# Mutating an antibody against the UPF0225 protein DBZ45_10145

The starting design is an antibody Fv modelled against the UPF0225 protein DBZ45_10145 from Actinomycetes. None of these antibodies has been made or tested; structures and outcomes alike are computed.

Target: MTEPEPFSGNCPCLSGEQYADCCGRFHSGSADAATAEQLMRSRYSAFVLLHADYLLKTWHPSTRPSELEIDPGLEWRRLDILSVERGGPLDTEGTVEFKAHFRQDGVRGVHHETSRFLRVDRSWYYIDAVAVAVPLYR

Starting design: VH: QVQLVQSGAEVKKPGASVKVSCKAFGYTFTSYYMHWVRQAPGQGLEWVGWIYPNNGKTRYAQKFQGRVTMTRDTSISTAYMELSRLRSDDTAVYYCARRFQLFYIDINVYWGQGTMVTVSS VL: DIQMTQSPSSVSASVGDRVTIACQASQSIPIWLNWYQQRPGKAPQLLIYKAYILLSGVPSRFSGSGSGTDFTLTINSLQPEDFATYYCQQSYSYPLTFGGGTKLEIK

The two are predicted to dock like this:
Amino acid sequence: MTEPEPFSGNCPCLSGEQYADCCGRFHSGSADAATAEQLMRSRYSAFVLLHADYLLKTWHPSTRPSELEIDPGLEWRRLDILSVERGGPLDTEGTVEFKAHFRQDGVRGVHHETSRFLRVDRSWYYIDAVAVAVPLYR
Amino acid sequence: QVQLVQSGAEVKKPGASVKVSCKAFGYTFTSYYMHWVRQAPGQGLEWVGWIYPNNGKTRYAQKFQGRVTMTRDTSISTAYMELSRLRSDDTAVYYCARRFQLFYIDINVYWGQGTMVTVSS
Amino acid sequence: DIQMTQSPSSVSASVGDRVTIACQASQSIPIWLNWYQQRPGKAPQLLIYKAYILLSGVPSRFSGSGSGTDFTLTINSLQPEDFATYYCQQSYSYPLTFGGGTKLEIK
Repeated sequence: MTEPEPFSGNCPCLSGEQYADCCGRFHSGSADAATAEQLMRSRYSAFVLLHADYLLKTWHPSTRPSELEIDPGLEWRRLDILSVERGGPLDTEGTVEFKAHFRQDGVRGVHHETSRFLRVDRSWYYIDAVAVAVPLYR
Repeated sequence: QVQLVQSGAEVKKPGASVKVSCKAFGYTFTSYYMHWVRQAPGQGLEWVGWIYPNNGKTRYAQKFQGRVTMTRDTSISTAYMELSRLRSDDTAVYYCARRFQLFYIDINVYWGQGTMVTVSS
Repeated sequence: DIQMTQSPSSVSASVGDRVTIACQASQSIPIWLNWYQQRPGKAPQLLIYKAYILLSGVPSRFSGSGSGTDFTLTINSLQPEDFATYYCQQSYSYPLTFGGGTKLEIK
């Protein structure tokens, strides 16, 4: 049984692939992210597409919020992956440094974070930020 | 620039109701949760609940269930909190605060100036 | 509900001093802990979220640490504008709950 396709087009993570062939595979559950970077991209796309259940599912229990309500007021513009430390298919931990560009009520901002990931029972999970730089809020 | 402007001070008798307003400026009112928090004189902060103005969904702290009603009027970008069957221990400054969420950040950054509600015989 | 206990309830200090404020949650809240500053007659203002991340524009003399149930706000080299009341607040689960506050007074 196939779900209606709620989103068609280029994947929000800007991999250059169509959503259905990229992060859509992870959101539907037809595949699991094999690397920390894949998980990071899929979580970014989930924020863009308001997939809170996917975000909670892929959040490590030690840091997971008890529930998540995503704010639809942000316009996500671009994701830049700056560096990756470990997080490969054979690793059990890794980090991904990224910049997520957004616009909020016409004002541009950048979220810059180095996120930490762990693999537990062959699944990758987001843990927390190792380092974060938050731009000045108005 | 985000600004939240609340209605003026109110004096009420026990058993009455009060409705505090919070008018939003400088952002898309329907796209962000609005929290209500109160502070009794000389006391700490207490969360009352939130409303999501897009669809009017609400969540209240159990302590206020049955006495609080949060509503909004999207045509004038205004949120309301009504508290009924007032008691003297409802005397407090009532604040509205807009939720800000950015990726993994989930915080209340923008606050109204507060509305003093005094309940006395 | 998650109870938040702050200590001390008040502290007297001088400009230039270092002050540490503790906050304890009645159950684990991982890193979902915020710190607010409130000056008399004003609305609270967020200083720190996720236990240790400073909001943009907050002076670097403020820092936060901790996870689980035990958290600390530290203010290094106090300035005149730092004399205020400080609240911790958990954002792990509803209802959102605040500590009782710590009033920082000038000696």

Numbering runs sequentially along each chain, without an antibody scheme.

The heavy-chain CDR-H3 loop lays L102, F103 and Y104 against an aromatic-rich target patch that includes F47, W59 and W76. Both chains hold the target loop from S62 to L74, where heavy-chain R59 forms a salt bridge with target E67. Each variant is compared with the best design so far, called the reference.

## Heavy-chain F100H

Heavy-chain F100, in CDR-H3, rests against target Q104. Is the effect of F100H on affinity positive, negative or null?

Negative, by prediction, so F100 stays. The variant has no reliable bound structure to explain why, though a smaller, more polar ring may support the loop less well.

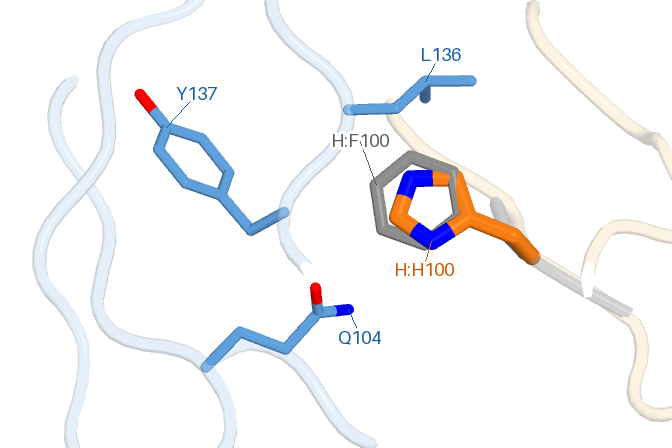
Heavy-chain F100H, with the old side chain gray, the new one orange, and target Q104, L136 and Y137 blue. In every panel, a dashed line is a polar contact in that particular model; only those that persist from model to model count as bonds in the text.

## Heavy-chain Y52N

In CDR-H2, heavy-chain Y52 leans on target P72. Does Y52N give better affinity than the reference has?

No, predicted affinity is about equal, and the mutation is not kept. Asparagine makes no lasting target contact, while small gains and losses appear elsewhere. The ring's contact with the proline seems dispensable here.

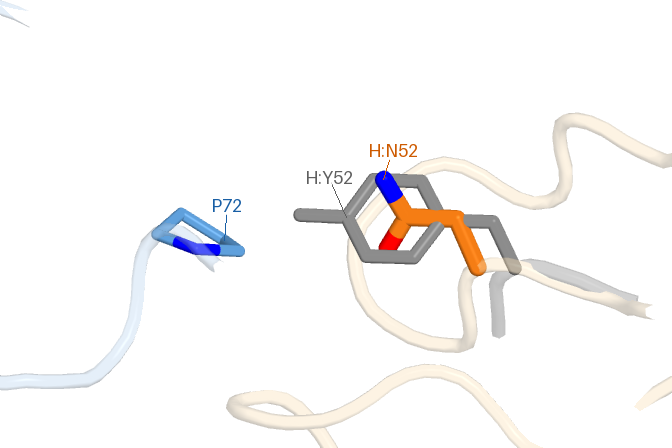
Heavy-chain Y52N beside target P72.

## Heavy-chain F100Y and F103P

Heavy-chain F100 touches target Q104, while heavy-chain F103 nestles among target M40, Y44, F47, W76, F98 and H111. What do F100Y and F103P together do to the bound state?

They are predicted to destabilise it, and the reference stands. No convincing complex emerges. One mutation adds a hydroxyl and the other removes an aromatic ring and constrains the backbone, but this variant cannot separate their effects.

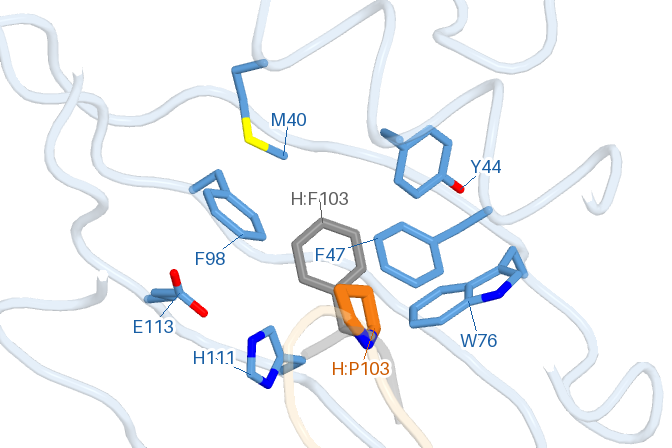
Heavy-chain F103P with target residues including M40, Y44, F47 and W76.

## Heavy-chain Q101H

Heavy-chain Q101, in CDR-H3, hydrogen-bonds to the backbone of target E69 and D71 and lies against I70 and D71. Could Q101H weaken the interaction?

Yes, it is predicted to, so it is dropped. The modelling yields no dependable binding geometry. A rigid histidine ring may fit poorly where the slimmer glutamine approaches the target backbone.

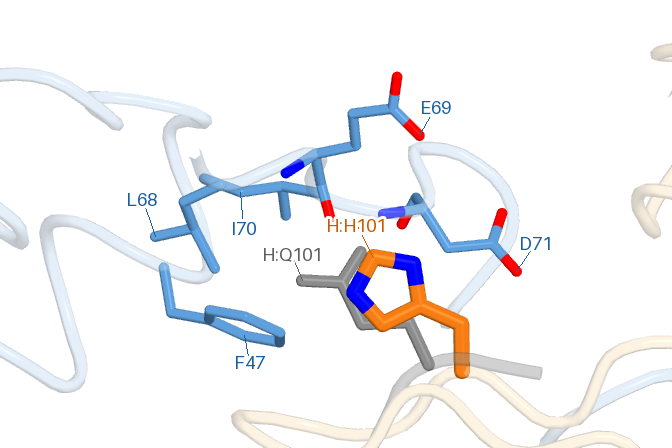
Heavy-chain Q101H with target F47 and L68 through D71.

## Light-chain Y92F

Light-chain Y92, in CDR-L3, covers target P65 and S66, and its backbone hydrogen-bonds to S66. Is the binder improved by Y92F?

It appears not: predicted binding is about the same, and tyrosine stays. Phenylalanine preserves all these contacts, which suggests that the hydroxyl contributes little.

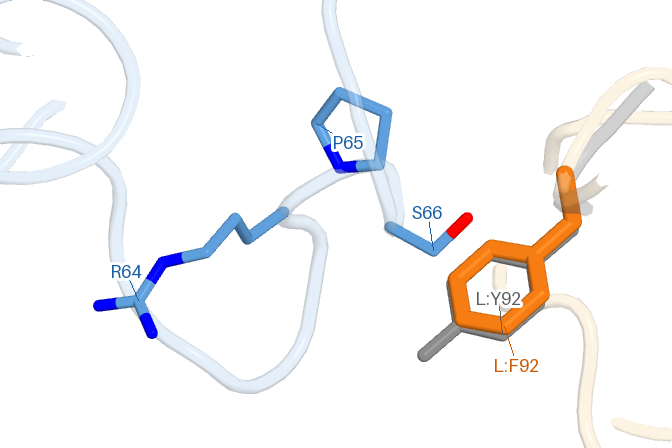
Light-chain Y92F with target R64, P65 and S66.

## Light-chain Y94E

Nearby, light-chain Y94 sits against target E67. Does Y94E raise affinity, lower it or leave it alone?

It lowers predicted affinity and is discarded. There is no trustworthy structure to inspect, but placing a negative charge beside the target's glutamate plausibly adds repulsion while sacrificing the ring's packing.

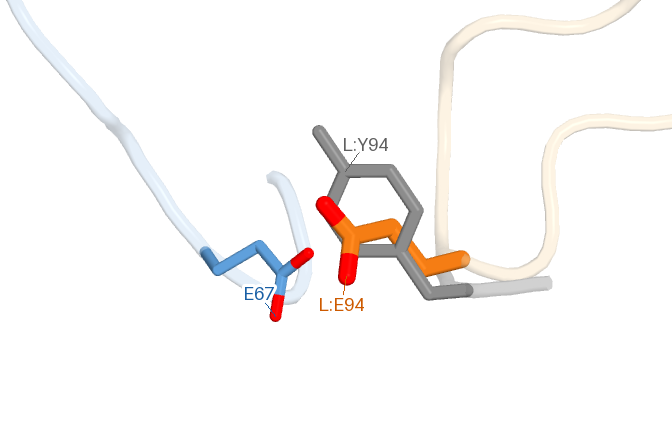
Light-chain Y94E beside target E67.

## Heavy-chain V109H

Heavy-chain V109, near the end of CDR-H3, has no consistent contact with the target. Does V109H give better affinity than the reference?

No, the two are predicted to bind about equally, so valine remains. Histidine only grazes target L136, probably too peripheral a contact to matter.

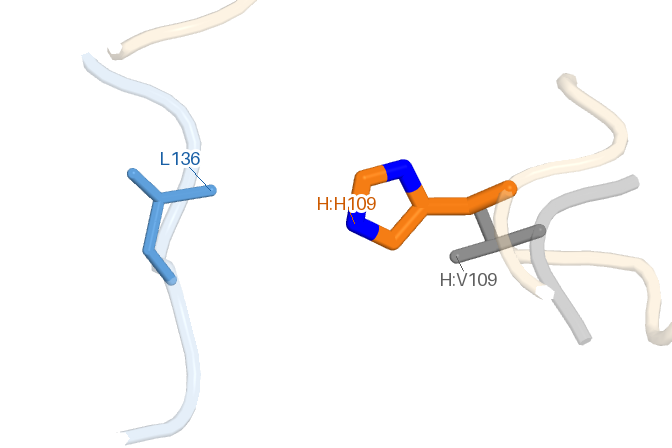
Heavy-chain V109H beside target L136.

## Heavy-chain Y104L and Y110K

Heavy-chain Y104 hydrogen-bonds to target R43 and contacts R43, F47, W59, E113 and Y126. Heavy-chain Y110, also in CDR-H3, has no regular partner on the target. How do Y104L and Y110K affect the bound state?

Its computed stability is essentially unaltered, and neither is kept. Leucine settles against target F47, W59 and L68, while lysine finds no lasting contact. Heavy-chain F100 gains target L74, and heavy-chain I107 gains target V134. This hydrophobic packing may offset the lost tyrosine contacts, although the mutations could also mask each other.

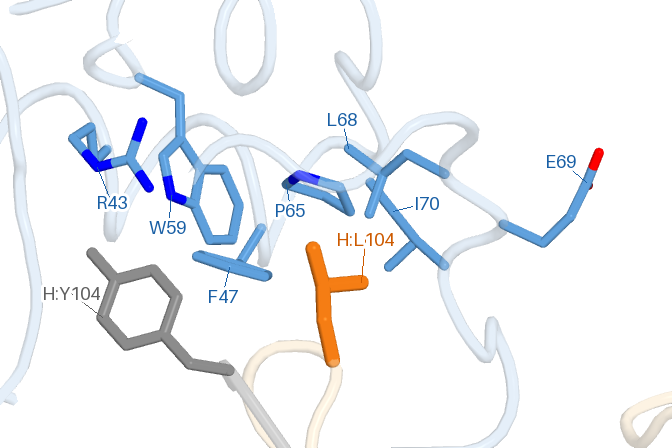
Heavy-chain Y104L with target residues including R43, F47, W59 and L68.

## Light-chain Y52D and Y92G

Light-chain Y52, in CDR-L2, hydrogen-bonds to the backbone of target A129, and light-chain Y92 lies over target P65 and S66. Could Y52D with Y92G weaken the interaction?

Yes, weaker binding is predicted, and both tyrosines stay. The variant cannot be placed on the target with confidence. Aspartate may be unable to replace the hydrogen bond, and glycine removes a packing surface; either or both could be responsible.

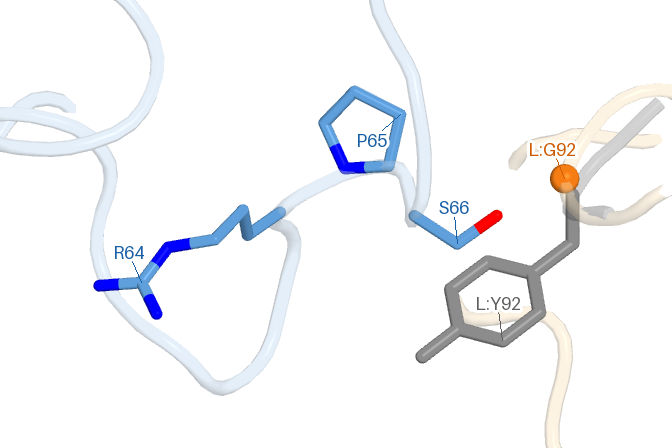
Light-chain Y92G with target R64, P65 and S66.

## Heavy-chain F103P

In the reference, heavy-chain F103 still sits among target M40, Y44, F47, W76, F98 and H111. Is the binder improved by F103P alone?

It appears so, by a large predicted margin, and this variant becomes the reference. Proline meets a different set of target residues: F47, W59 and L68. Heavy-chain V2 now reaches target D105, and the backbone of heavy-chain Y33 hydrogen-bonds to target D71.

Removing the bulky ring probably lets the antibody reseat itself. The earlier pair containing F103P differs only by heavy-chain F100Y, which implicates that tyrosine in the loss, at least alongside proline.

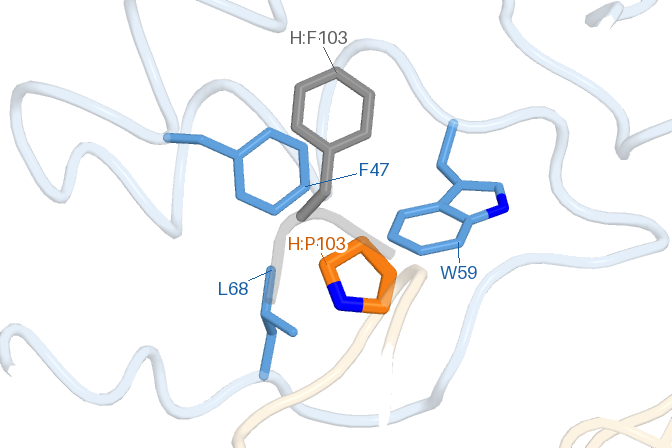
Heavy-chain F103P with target F47, W59 and L68, the old binder overlaid on the new pose.

## Heavy-chain Y52F and Q101T

Heavy-chain Y52 still leans on target P72, but heavy-chain Q101 now only brushes target E69. Is the effect of Y52F with Q101T positive, negative or null?

Positive for predicted affinity, and both mutations enter the reference. Phenylalanine keeps the contact with target P72, threonine has no persistent partner, and heavy-chain P103 loses its contact with target F47. These contacts do not explain the gain, and neither mutation can be credited alone. A compact threonine may suit the reseated loop.

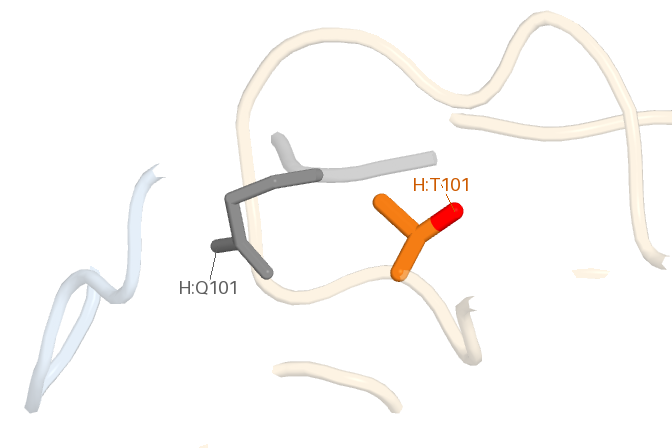
Heavy-chain Q101T, the old binder overlaid on the new pose, with no target residue close enough to draw.

## Light-chain S93W

Light-chain S93, in CDR-L3, makes only glancing contact with target S66. Does S93W give better affinity than the reference?

No, predicted affinity is poorer, so serine stays. Tryptophan does press against target S66, so the added contact is no guide to the result. Its bulk may be awkward between two tyrosines already engaged with the target.

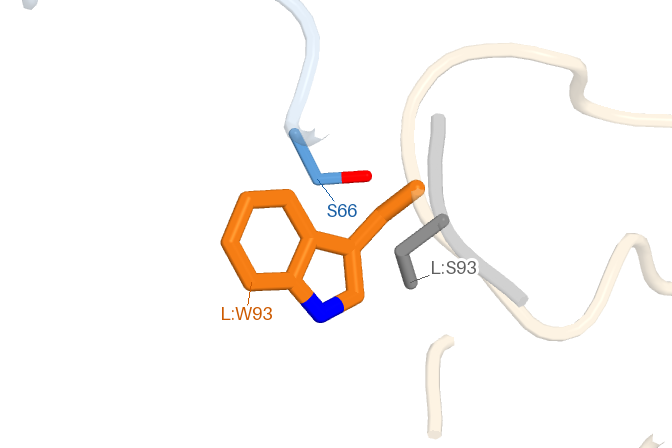
Light-chain S93W beside target S66.

## Light-chain Y94I

Light-chain Y94 now lies against target E67 and E69 and hydrogen-bonds to E69. What does Y94I do to the bound state?

The modelled complex is destabilised, and tyrosine is retained. Isoleucine merely skims target E67 and loses E69. Together with Y94E, this suggests that the acidic site prefers a broad, uncharged side chain able to donate a hydrogen bond.

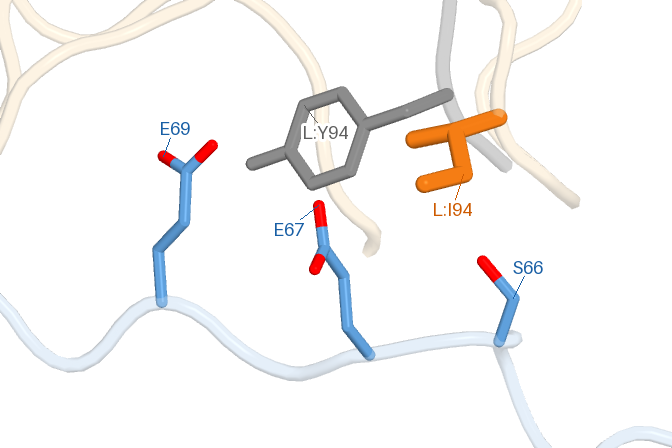
Light-chain Y94I with target S66, E67 and E69.

## Heavy-chain P103G

In the current reference, heavy-chain P103 no longer touches the target consistently. Could P103G weaken the interaction?

Unlikely; it is predicted to strengthen it, and the variant becomes the reference. Glycine comes just within reach of target F47, W59 and L68, while a salt bridge between heavy-chain R99 and target D71 disappears. The contacts offer little explanation, but glycine's backbone freedom may let CDR-H3 relax.

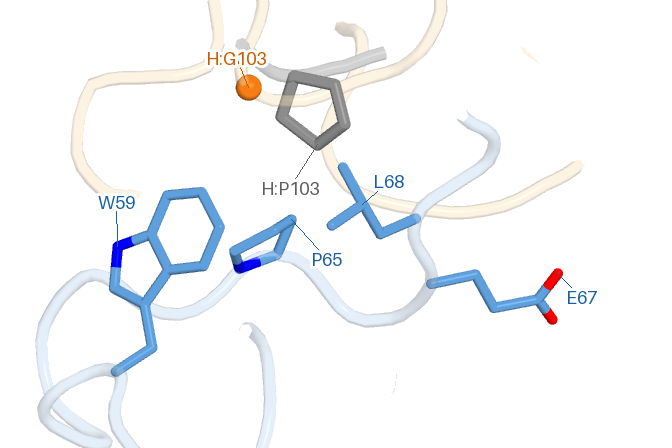
Heavy-chain P103G with target W59, P65, E67 and L68.

## The resulting design and what the target wants

The best design carries heavy-chain Y52F, Q101T and F103G, with the light chain unchanged. It has a confidently modelled interface and is predicted to bind far better than the start.

Final design: VH: QVQLVQSGAEVKKPGASVKVSCKAFGYTFTSYYMHWVRQAPGQGLEWVGWIFPNNGKTRYAQKFQGRVTMTRDTSISTAYMELSRLRSDDTAVYYCARRFTLGYIDINVYWGQGTMVTVSS VL: DIQMTQSPSSVSASVGDRVTIACQASQSIPIWLNWYQQRPGKAPQLLIYKAYILLSGVPSRFSGSGSGTDFTLTINSLQPEDFATYYCQQSYSYPLTFGGGTKLEIK

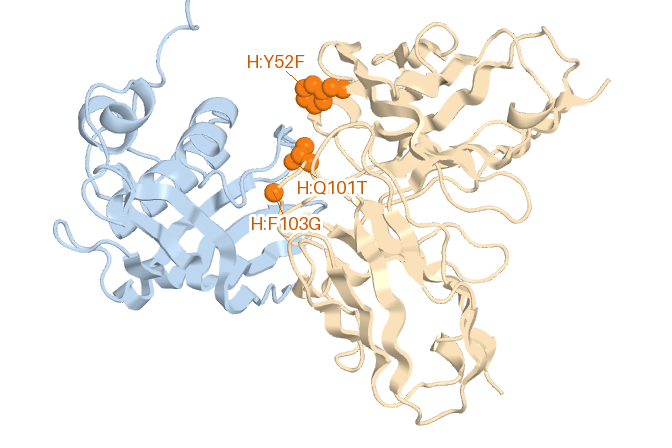
The final complex, with the target pale blue, the binder pale orange and the side chains that differ from the start as orange spheres.

The predictions favor aromatic side chains along the target's S62 to L74 loop. Light-chain W32 and Y92 cover target P65, and light-chain Y94 meets target E67 and E69. Heavy-chain Y33 and W50 also contact target E69, while heavy-chain F52 and Y32 cover target D71 through G73. Phenylalanine serves about as well as tyrosine at light-chain 92, but tyrosine beats both replacements at light-chain 94.

Positive charges complement the target's acids, with heavy-chain R59 paired to target E67 and heavy-chain R98 to target D105. Heavy-chain I105 supplies hydrophobic contact with target W76, F102 and H111. These roles come from the modelled structure alone, since those positions are never mutated.

In CDR-H3, the predictions favor a small residue at heavy-chain 103, preferably glycine, with phenylalanine at 100 and threonine acceptable at 101. They argue against histidine at heavy-chain 100 or 101, tyrosine at heavy-chain 100 alongside P103, tryptophan at light-chain 93, glutamate or isoleucine at light-chain 94, and removing the light-chain 52 and 92 rings together. Against this target, a side chain that touches more is not necessarily predicted to bind better.